Q: The target is a DUF4248 domain-containing protein from Flexibacter flexilis DSM 6793: MKEKEANNFNFTAMSKAQITEAYNFRDFKSVHARIKDIVNIGRRKMFTPKEVSLIVDALGPFGSKP

The starting binder is an antibody Fv: VH: QVQLQESGPGLVKPSETLSLTCTVSGGSIKTSERAWGWIRQPPGKGLEWIGSIYLLGNTFYNPSLKSRVTISVDTSKNQFSLKMNSMTAADTAVYYCARLRSLPIPGRPLAVSIVVYYWGQGTLVTVSS VL: QSALTQPPSVSGAPGQRVAISCTGSSANIIGGNYVHWYQQLPRTAPKLLIYGNSNRLSGVPDRFSGSQSGTSASLVITGLQPEDEADYFCQSYDSSGYRLVFGTGTKVTVL

The predicted pose of the binder on its target:
């Protein structure tokens, strides 16, 4: 399997609120400031599974303090 | 396609500091959006994780080494580095740099695993007077 | 501290089956978790063989299989070939300490 195309590495889709809670940030503005150059959610309400995977490899495991 | 190459001195005197650099080719540290690590193996022995660094700087170290290890990334040079202070003969090992990936665990919300997806070729570091 | 224990060595004749166990020292290092396996051919770097308990990396022969049950994981090689002679390491991730934990390693000898 190619690294980028393997579905086993994709997480489930997550909302802005779910990501914020997963890293214990105060609000999504704090999250956005960190990840704006990694993923662009635009007007969407949910990050895609691939976007969540990219967030985790950029910030660290859920529960950690980036 | 992505390749990792360790560089640095092969011989270090006791009490001195080891500095190693991993050069990434065939892909960009910044655009690949992955995590990186260092792992070592004393001759004829097993593998020991030294530490990991995530793209935006979040860093984790083996508790047994944490007091003397620093890992850093330089995206402009497409490199990441290991610094280990106070070297002793017990630190003689092959040092590998590594590309890491996070893997979700089905049925455990917010749980992840980490797999070593690519390994460098390794560089032997001998600590001897 | 979490540990993963493997037998130091296993052996088999060409065509036979060998199994390598990976046993965790604490709850959840293996159970409810993922185990990855690496092959290290003589005088080379390790390479990823199996990830997420049972997923073979592209190019890995299907005679290699992985499984997990309870507090133990297993790598099985069927149809053993001379080129399978190598060291094999399991690895898991301790999420409570954010640590990669490697097994003690198993040397496979082809007789």
């Amino acid at each position: 399997m190619k690294e980028k195309e393997a579905n086993n590495f994709n997480f489930t889709a997550m909302s802005k609120a779910q990501i914020t809670e997963a890293y214990n940030f105060r609000d999504f503005k704090s999250v956005h400031a960190r990840i704006k150059d990694i993923v662009n959610i635009g007007r969407r309400k949910m990050f895609t599974p691939k976007e969540v995977s990219l967030i985790v490899d950029a910030l660290g495991p859920f529960g950690s303090k980036p | 396609q992505v390749q990792l190459q360790e560089s640095g001195p092969g011989l270090v005197k006791p009490s001195e500091t080891l500095s190693l650099t991993c050069t990434v080719s065939g892909g960009s540290i910044k655009t690949s959006e992955r995590a990186w690590g260092w792992i070592r193996q004393p001759p004829g022995k097993g593998l020991e994780w030294i530490g990991s660094i995530y793209l935006l700087g979040n860093t984790f170290y083996n508790p047994s080494l944490k007091s003397r290890v620093t890992i850093s990334v330089d995206t402009s040079k497409n490199q990441f580095s290991l610094k280990m202070n106070s070297m002793t003969a017990a630190d003689t090992a092959v040092y590998y740099c590594a590309r890491l990936r996070s893997l979700p665990i089905p049925g455990r919300p917010l749980a992840v695993s980490i797999v070593v997806y690519y390994w460098g070729q390794g560089t032997l570091v001998t600590v001897s007077s | 501290q979490s540990a993963l224990t493997q037998p130091p060595s296993v052996s088999g004749a060409p065509g036979q089956r060998v199994a390598i166990s990976c046993t965790g020292s604490s709850a959840n290092i293996i159970g409810g978790n993922y185990v990855h396996w690496y092959q290290q051919l003589p005088r080379t770097a390790p390479k990823l063989l199996i990830y997420g308990n049972s997923n073979r990396l592209s190019g890995v022969p299907d005679r290699f299989s992985g499984s997990q049950s309870g507090t133990s994981a297993s790598l099985v090689i069927t149809g053993l070939q001379p080129e399978d002679e190598a060291d094999y390491f399991c690895q898991s991730y301790d999420s409570s300490g954010y640590r990669l934990v490697f097994g003690t390693g198993t040397k496979v000898t082809v007789l």

How does it sit?

A: All structures and binding outcomes here are computed by a model, not measured. Numbering is sequential along each chain, and residues not marked heavy or light are the target's. Heavy CDR-H3 covers Phe9, Phe11 and Phe62, while CDR-H2 follows the stretch from Asp57 to Pro66. Heavy-chain arginines form salt bridges with Glu3 and Asp57, and the light chain reaches Asn8 and the Pro61 loop.

Q: Heavy Pro104 rests on Phe9, Asn10 and Phe11; light Tyr98 contacts Pro61 and hydrogen-bonds to the Gly63 and Ser64 backbone. How would heavy p.Pro104Ile/light p.Tyr98Arg fare against the start?

A: Likely far worse. Heavy Ile104 meets Phe62 instead, and light Arg98 only grazes the target. Both lost rings probably fit their surfaces better.

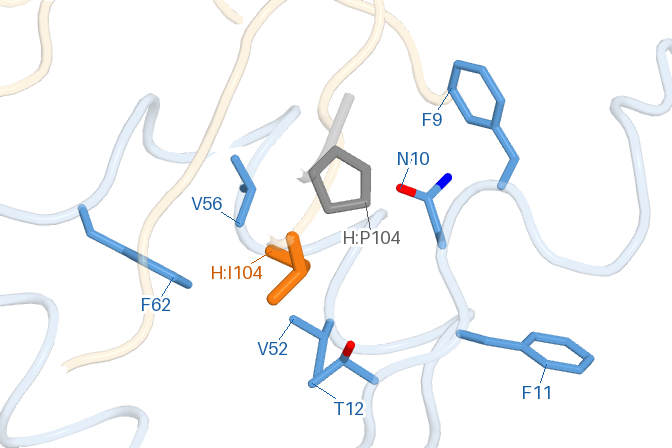
Heavy p.Pro104Ile near Phe9, Phe11 and Phe62, with the old side chain gray, the new orange and target residues blue. Dashes in these pictures mark polar contacts in a single prediction; the discussion ignores those that don't recur across predictions.

Q: Heavy Ala35 brushes Asp57, and light Tyr93 brushes Pro61. Would heavy p.Ala35Tyr/light p.Tyr93Met hurt binding?

A: Yes, it's predicted to hurt. Heavy Tyr35 lies against Asp57, which loses its salt bridge to heavy Arg34, perhaps through crowding. Light Met93 makes no lasting contact.

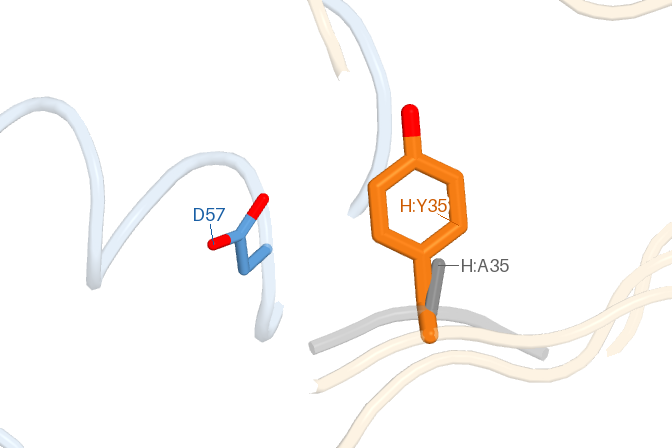
Heavy p.Ala35Tyr beside Asp57.

Q: Heavy Glu33 touches Ile38 and Leu54. Heavy Asn58 hydrogen-bonds to Ser64 and the Leu59 backbone, and touches Pro66. Would heavy p.Glu33Asp/p.Asn58His help or hurt?

A: Hurt, the model predicts. Heavy Asp33 seems too short to reach Ile38, and heavy His58 trades the Ser64 bond for the Lys65 backbone.

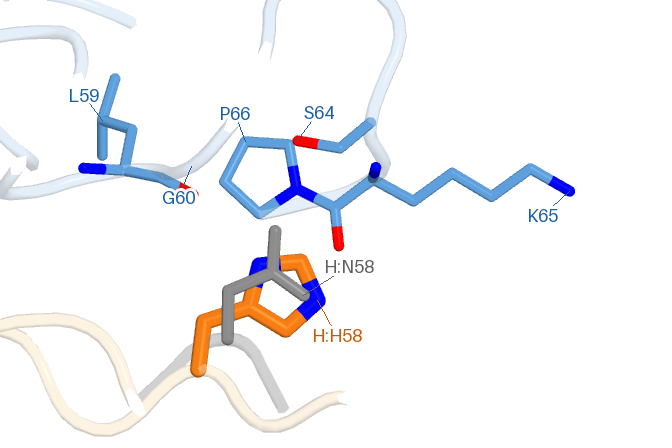
Heavy p.Asn58His with Leu59, Ser64 and Lys65.

Q: Heavy Leu56 nestles against Ile38 and Ala58, bonding backbone to backbone with the latter; heavy Phe60 covers Pro61 and Ser64. How would heavy p.Leu56Ala/p.Phe60Tyr compare with the current lead?

A: Likely worse. Heavy Ala56 keeps the backbone bond but loses Ile38, and heavy Tyr60 slips off Pro61. Reduced hydrophobic contact may be the cost.

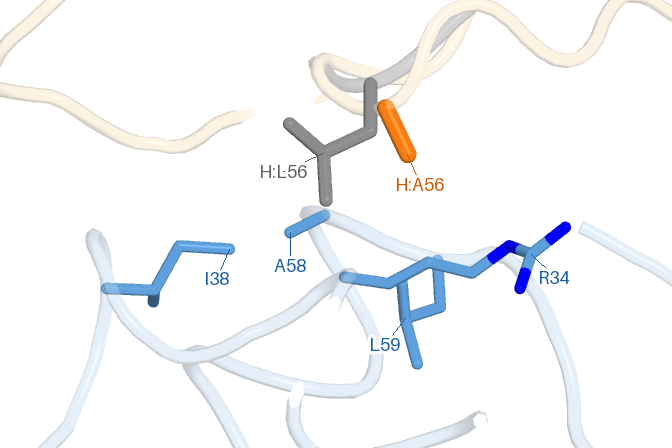
Heavy p.Leu56Ala near Ile38 and Ala58.

Q: Would heavy p.Leu56Asn/p.Asn58Asp hurt, replacing the residues that touch Ile38 and bond to Leu59 and Ser64?

A: Yes, a large loss is predicted. Heavy Asn56 bonds to the Ala58 backbone but leaves Ile38. Heavy Asp58 keeps only Pro66, plausibly because a carboxylate cannot donate hydrogen bonds as an amide does.

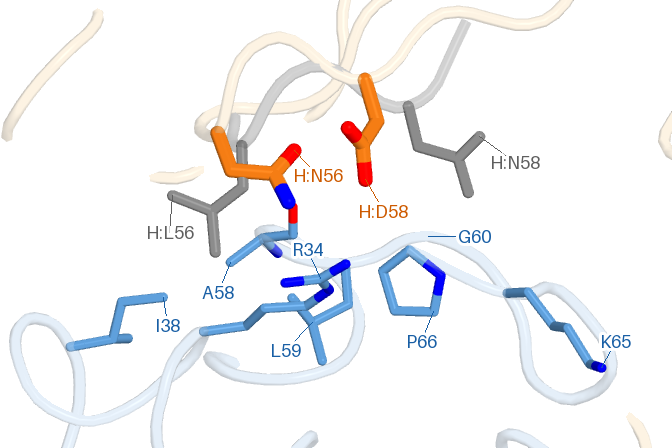
Heavy p.Leu56Asn/p.Asn58Asp with Ile38, Ala58, Leu59 and Pro66.

Q: Heavy Phe60 sits on Pro61 and Ser64, and heavy Leu103 on Asn8 and Phe9. Would heavy p.Phe60Ala/p.Leu103Pro help or hurt?

A: Hurt badly, by prediction. The model cannot place the binder reliably, so contacts offer no explanation. Proline might distort CDR-H3, though losing the aromatic ring could also matter.

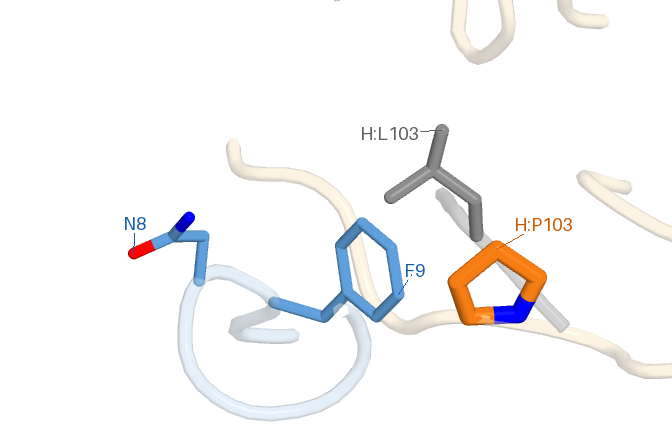
Heavy p.Leu103Pro near Asn8 and Phe9.

Q: Heavy Tyr54 spans Asp57 and Leu59 through Pro61, while light Tyr98 holds Pro61, Gly63 and Ser64. How would heavy p.Tyr54Ile/light p.Tyr98His fare?

A: Likely much worse than the current lead. Heavy Ile54 retains only Gly60, light His98 skims Pro61, and nearby hydrogen bonds disappear. Tyrosine's broad face and reach seem suited to this loop.

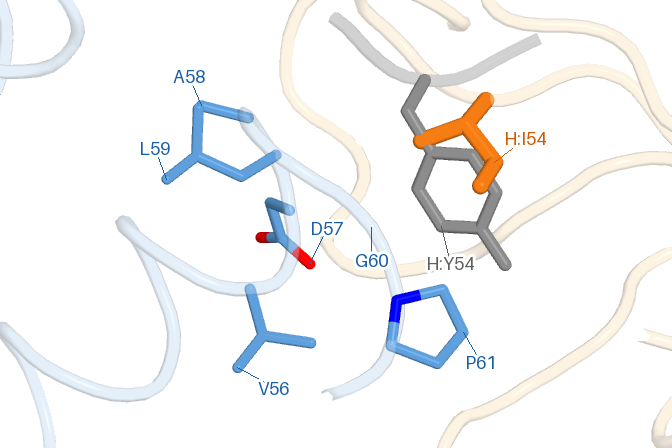
Heavy p.Tyr54Ile along Leu59, Gly60 and Pro61.

Q: Heavy Leu110 leans on Phe62, and light Tyr93 grazes Pro61. Would heavy p.Leu110Ile/light p.Tyr93Trp hurt?

A: Yes, it's expected to. Heavy Ile110 keeps Phe62 and light Trp93 sits more fully on Pro61, so these contacts don't explain it. Hydrogen bonds lost elsewhere, to Ser64 and Asp57, may contribute.

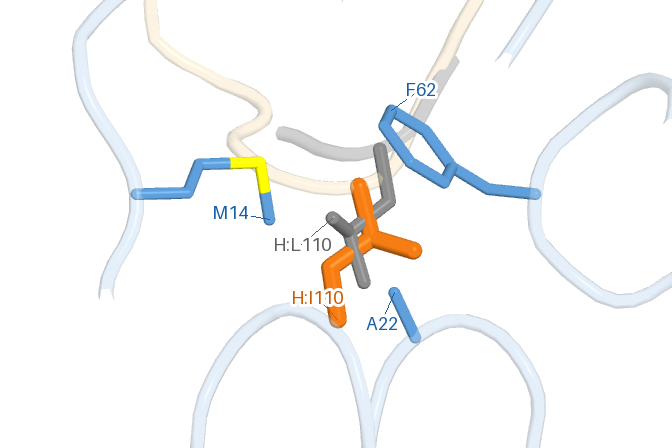
Heavy p.Leu110Ile near Ala22 and Phe62.

Q: Heavy Ile29 has no stable target contact; heavy Leu56 meets Ile38 and Ala58. Would heavy p.Ile29Ser/p.Leu56Ala help or hurt?

A: Hurt, in the prediction. Heavy Ser29 also stays clear, and heavy Ala56 keeps just its backbone bond. Alanine again looks too small, although the other change could disturb CDR-H1.

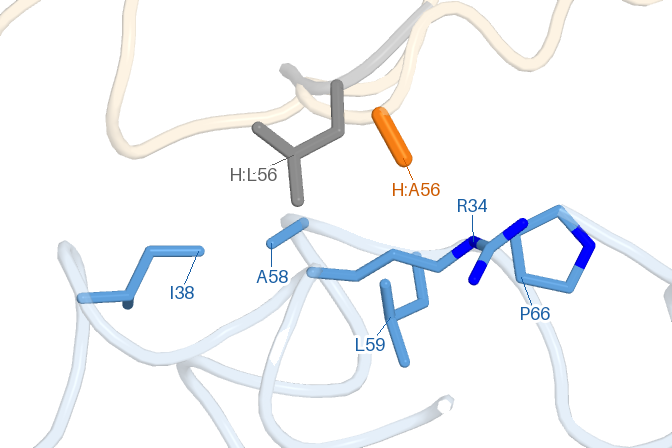
Heavy p.Leu56Ala with Ile38, Ala58 and Leu59.

Q: How would heavy p.Leu56Tyr/p.Leu110Ile fare, changing the leucines on Ile38 and Phe62?

A: Likely worse. Heavy Tyr56 leaves Ile38 for target Arg34 and Leu59, heavy Ile110 adds Ala22, and both salt bridges to Glu3 disappear. Extra bulk apparently doesn't reproduce leucine's fit.

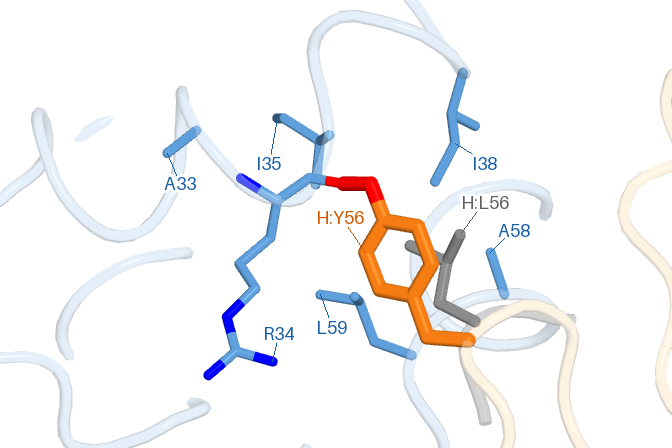
Heavy p.Leu56Tyr near target Arg34, Ile38 and Leu59.

Q: Heavy Asn58 bonds to Leu59 and Ser64, and heavy Leu110 touches Phe62. Would heavy p.Asn58Arg/p.Leu110Gly hurt?

A: Yes, it's predicted to hurt. Heavy Arg58 keeps those bonds and adds the Lys65 backbone, but heavy Gly110 hardly reaches Phe62. Uncovering that ring may outweigh the added bond.

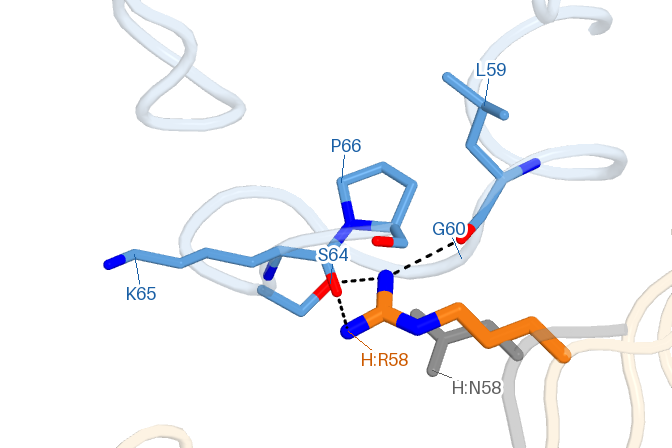
Heavy p.Asn58Arg with Leu59, Ser64 and Lys65.

Q: Heavy Arg101 and heavy Tyr117 both contact Glu3 and Phe9, the arginine also bonding to the Glu3 backbone. Would heavy p.Arg101Asp/p.Tyr117Arg help or hurt?

A: A steep loss is predicted. The binder shifts, heavy Asp101 only skims Phe9, and heavy Arg117 loses steady contact. Phe9 loses cover, and the new acid may be repelled by Glu3 or Asp57.

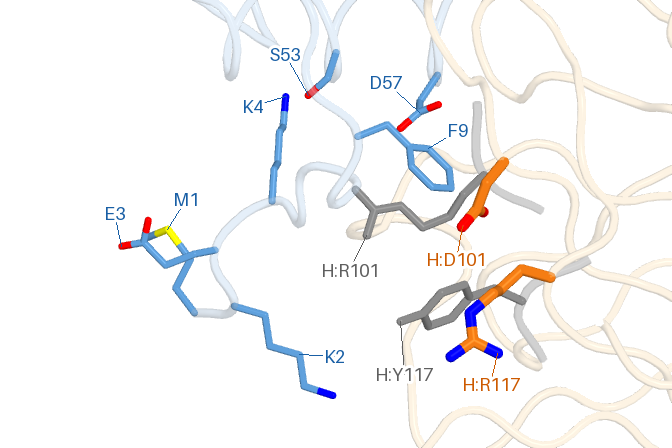
Heavy p.Arg101Asp/p.Tyr117Arg near Glu3, Phe9 and Asp57.

Q: Heavy Ser102 touches Phe11 and hydrogen-bonds to Asp57; light Tyr98 holds the Pro61 loop. How would heavy p.Ser102Arg/light p.Tyr98Asp fare?

A: Likely far worse, with no dependable binding geometry to inspect. Arginine may overfill a tight site, while aspartate lacks tyrosine's ring and reach.

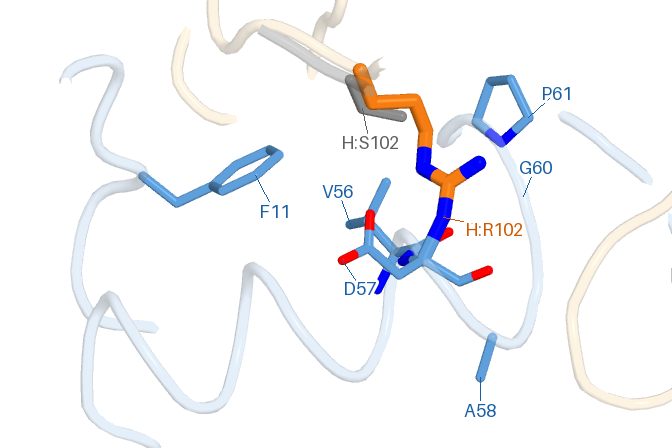
Heavy p.Ser102Arg near Phe11, Val56 and Asp57.

Q: Would heavy p.Leu56Asp/p.Asn58Glu hurt, given the present contacts with Ile38, Ala58, Leu59 and Ser64?

A: Yes, the predicted drop is large. Both acids form salt bridges with Lys65, but their positions lose the backbone bonds to Ala58 and Leu59. Charge pairing here seems a poor substitute for close fit.

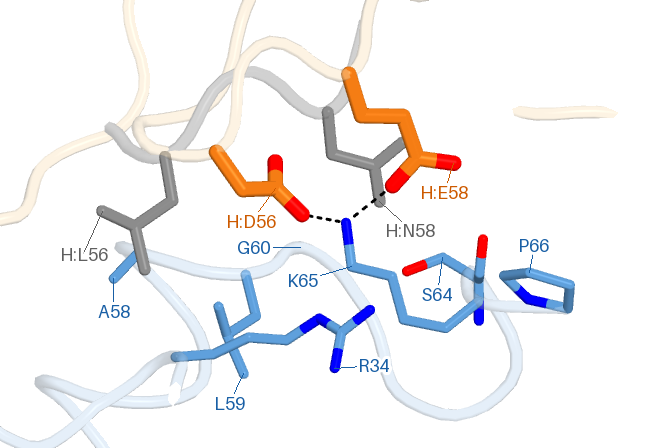
Heavy p.Leu56Asp/p.Asn58Glu with Ala58, Leu59 and Lys65.

Q: Heavy Arg34 forms salt bridges with Glu3 and Asp57, and heavy Asn58 contacts Leu59, Ser64 and Pro66. Would heavy p.Arg34Lys/p.Asn58Ser help or hurt?

A: Help, the model predicts, and this becomes the current lead. Heavy Lys34 just brushes Leu54 and Asp57, while heavy Ser58 bonds to the Lys65 backbone. The backbones of heavy Leu56 and heavy Gly57 gain bonds to target Arg34 and Ala58, respectively. The smaller serine may let CDR-H2 settle differently, though neither change is isolated.

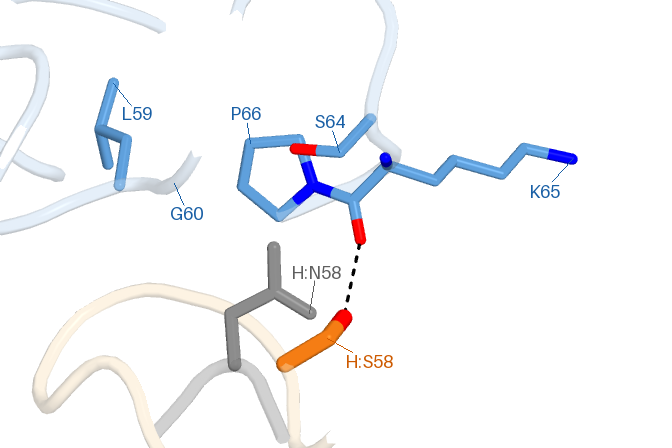
Heavy p.Asn58Ser with Leu59, Ser64 and Lys65.

Q: Heavy Tyr54 now covers Leu59 through Pro61, and heavy Ser58 bonds to Lys65. How would heavy p.Tyr54Asn/p.Ser58Asn fare against this lead?

A: Likely far worse, and the binder's placement becomes uncertain. Removing the ring could be responsible, as could restoring asparagine.

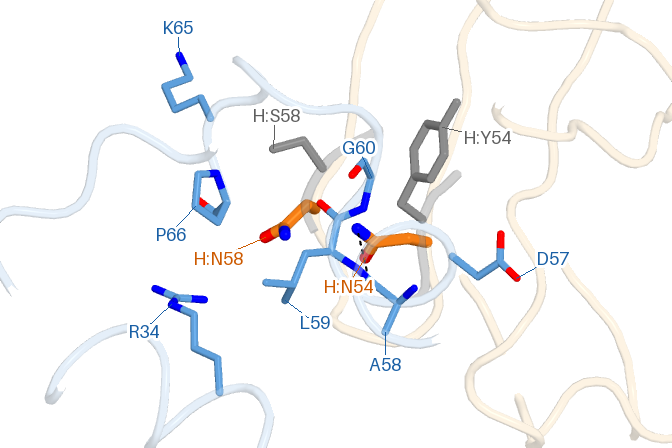
Heavy p.Tyr54Asn/p.Ser58Asn near Leu59, Pro61 and Lys65.

Q: Heavy Ser102 touches Val56 and bonds to Asp57; heavy Leu103 rests on Phe9. Would heavy p.Ser102Thr/p.Leu103Gln hurt?

A: No, it should help, according to the model, and both changes carry forward. Heavy Thr102 contacts Phe11 and Val56, and heavy Gln103 keeps Phe9. Asp57 now pairs with heavy Arg99 instead of heavy Arg101, and bonds to the heavy Lys34 backbone. Threonine's extra methyl plausibly fills a small hydrophobic gap.

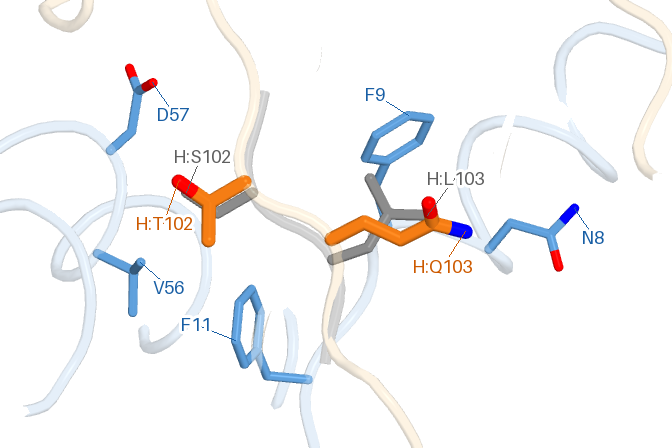
Heavy p.Ser102Thr/p.Leu103Gln with Phe9, Phe11, Val56 and Asp57.

Q: Heavy Ser58 bonds to the Lys65 backbone, and heavy Thr102 sits against Phe11 and Val56. Would heavy p.Ser58Asn/p.Thr102Ser help or hurt?

A: Hurt greatly, by prediction. Heavy Asn58 returns to Leu59, heavy Ser102 makes only glancing contacts, and the newer CDR-H2 backbone bonds vanish. This suggests the serine, the threonine or both contribute to the current lead's advantage.

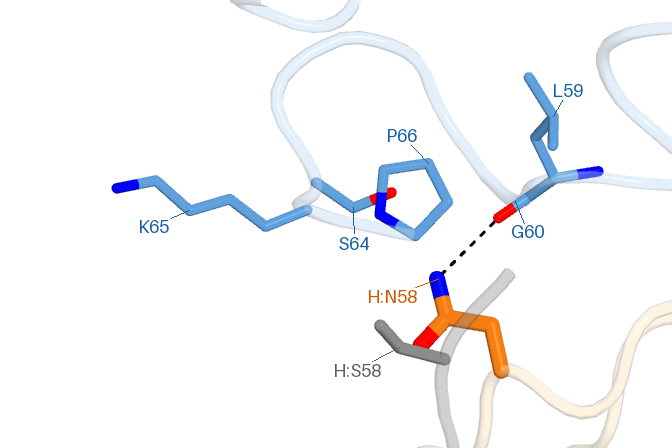
Heavy p.Ser58Asn with Leu59 and Lys65.

Q: Which design is best overall?

A: The one carrying heavy p.Arg34Lys/p.Asn58Ser/p.Ser102Thr/p.Leu103Gln, predicted to bind far better than the start, with a confidently modelled interface: VH: QVQLQESGPGLVKPSETLSLTCTVSGGSIKTSEKAWGWIRQPPGKGLEWIGSIYLLGSTFYNPSLKSRVTISVDTSKNQFSLKMNSMTAADTAVYYCARLRTQPIPGRPLAVSIVVYYWGQGTLVTVSS VL: QSALTQPPSVSGAPGQRVAISCTGSSANIIGGNYVHWYQQLPRTAPKLLIYGNSNRLSGVPDRFSGSQSGTSASLVITGLQPEDEADYFCQSYDSSGYRLVFGTGTKVTVL

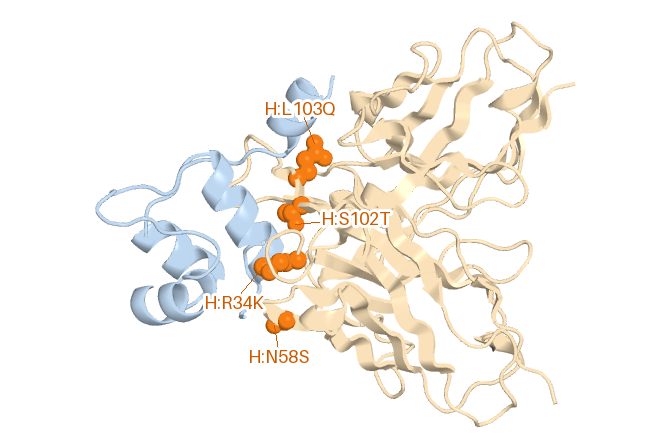
The final complex, target pale blue and binder pale orange, with changed side chains as orange spheres.

Q: What does this target want from a binder?

A: The predictions favor close cover of Phe9, Phe11 and Phe62 by CDR-H3, including heavy Pro104, Leu110, Val112 and Tyr117. They favor tyrosines at heavy 54 and light 98 around Pro61, and leucine at heavy 56 against Ile38 and Ala58. Small hydroxyl side chains suit heavy 58 and 102, with serine bonding to the Lys65 backbone and threonine fitting against Phe11 and Val56. Heavy Arg99 supplies a positive partner for Asp57, whereas salt bridges to Glu3 appear dispensable.

They disfavor acids at heavy 56, 58 and 101, arginine at heavy 102, proline at heavy 103, and stripping the rings around Pro61. Because every round pairs two changes, these single-position preferences remain inferences.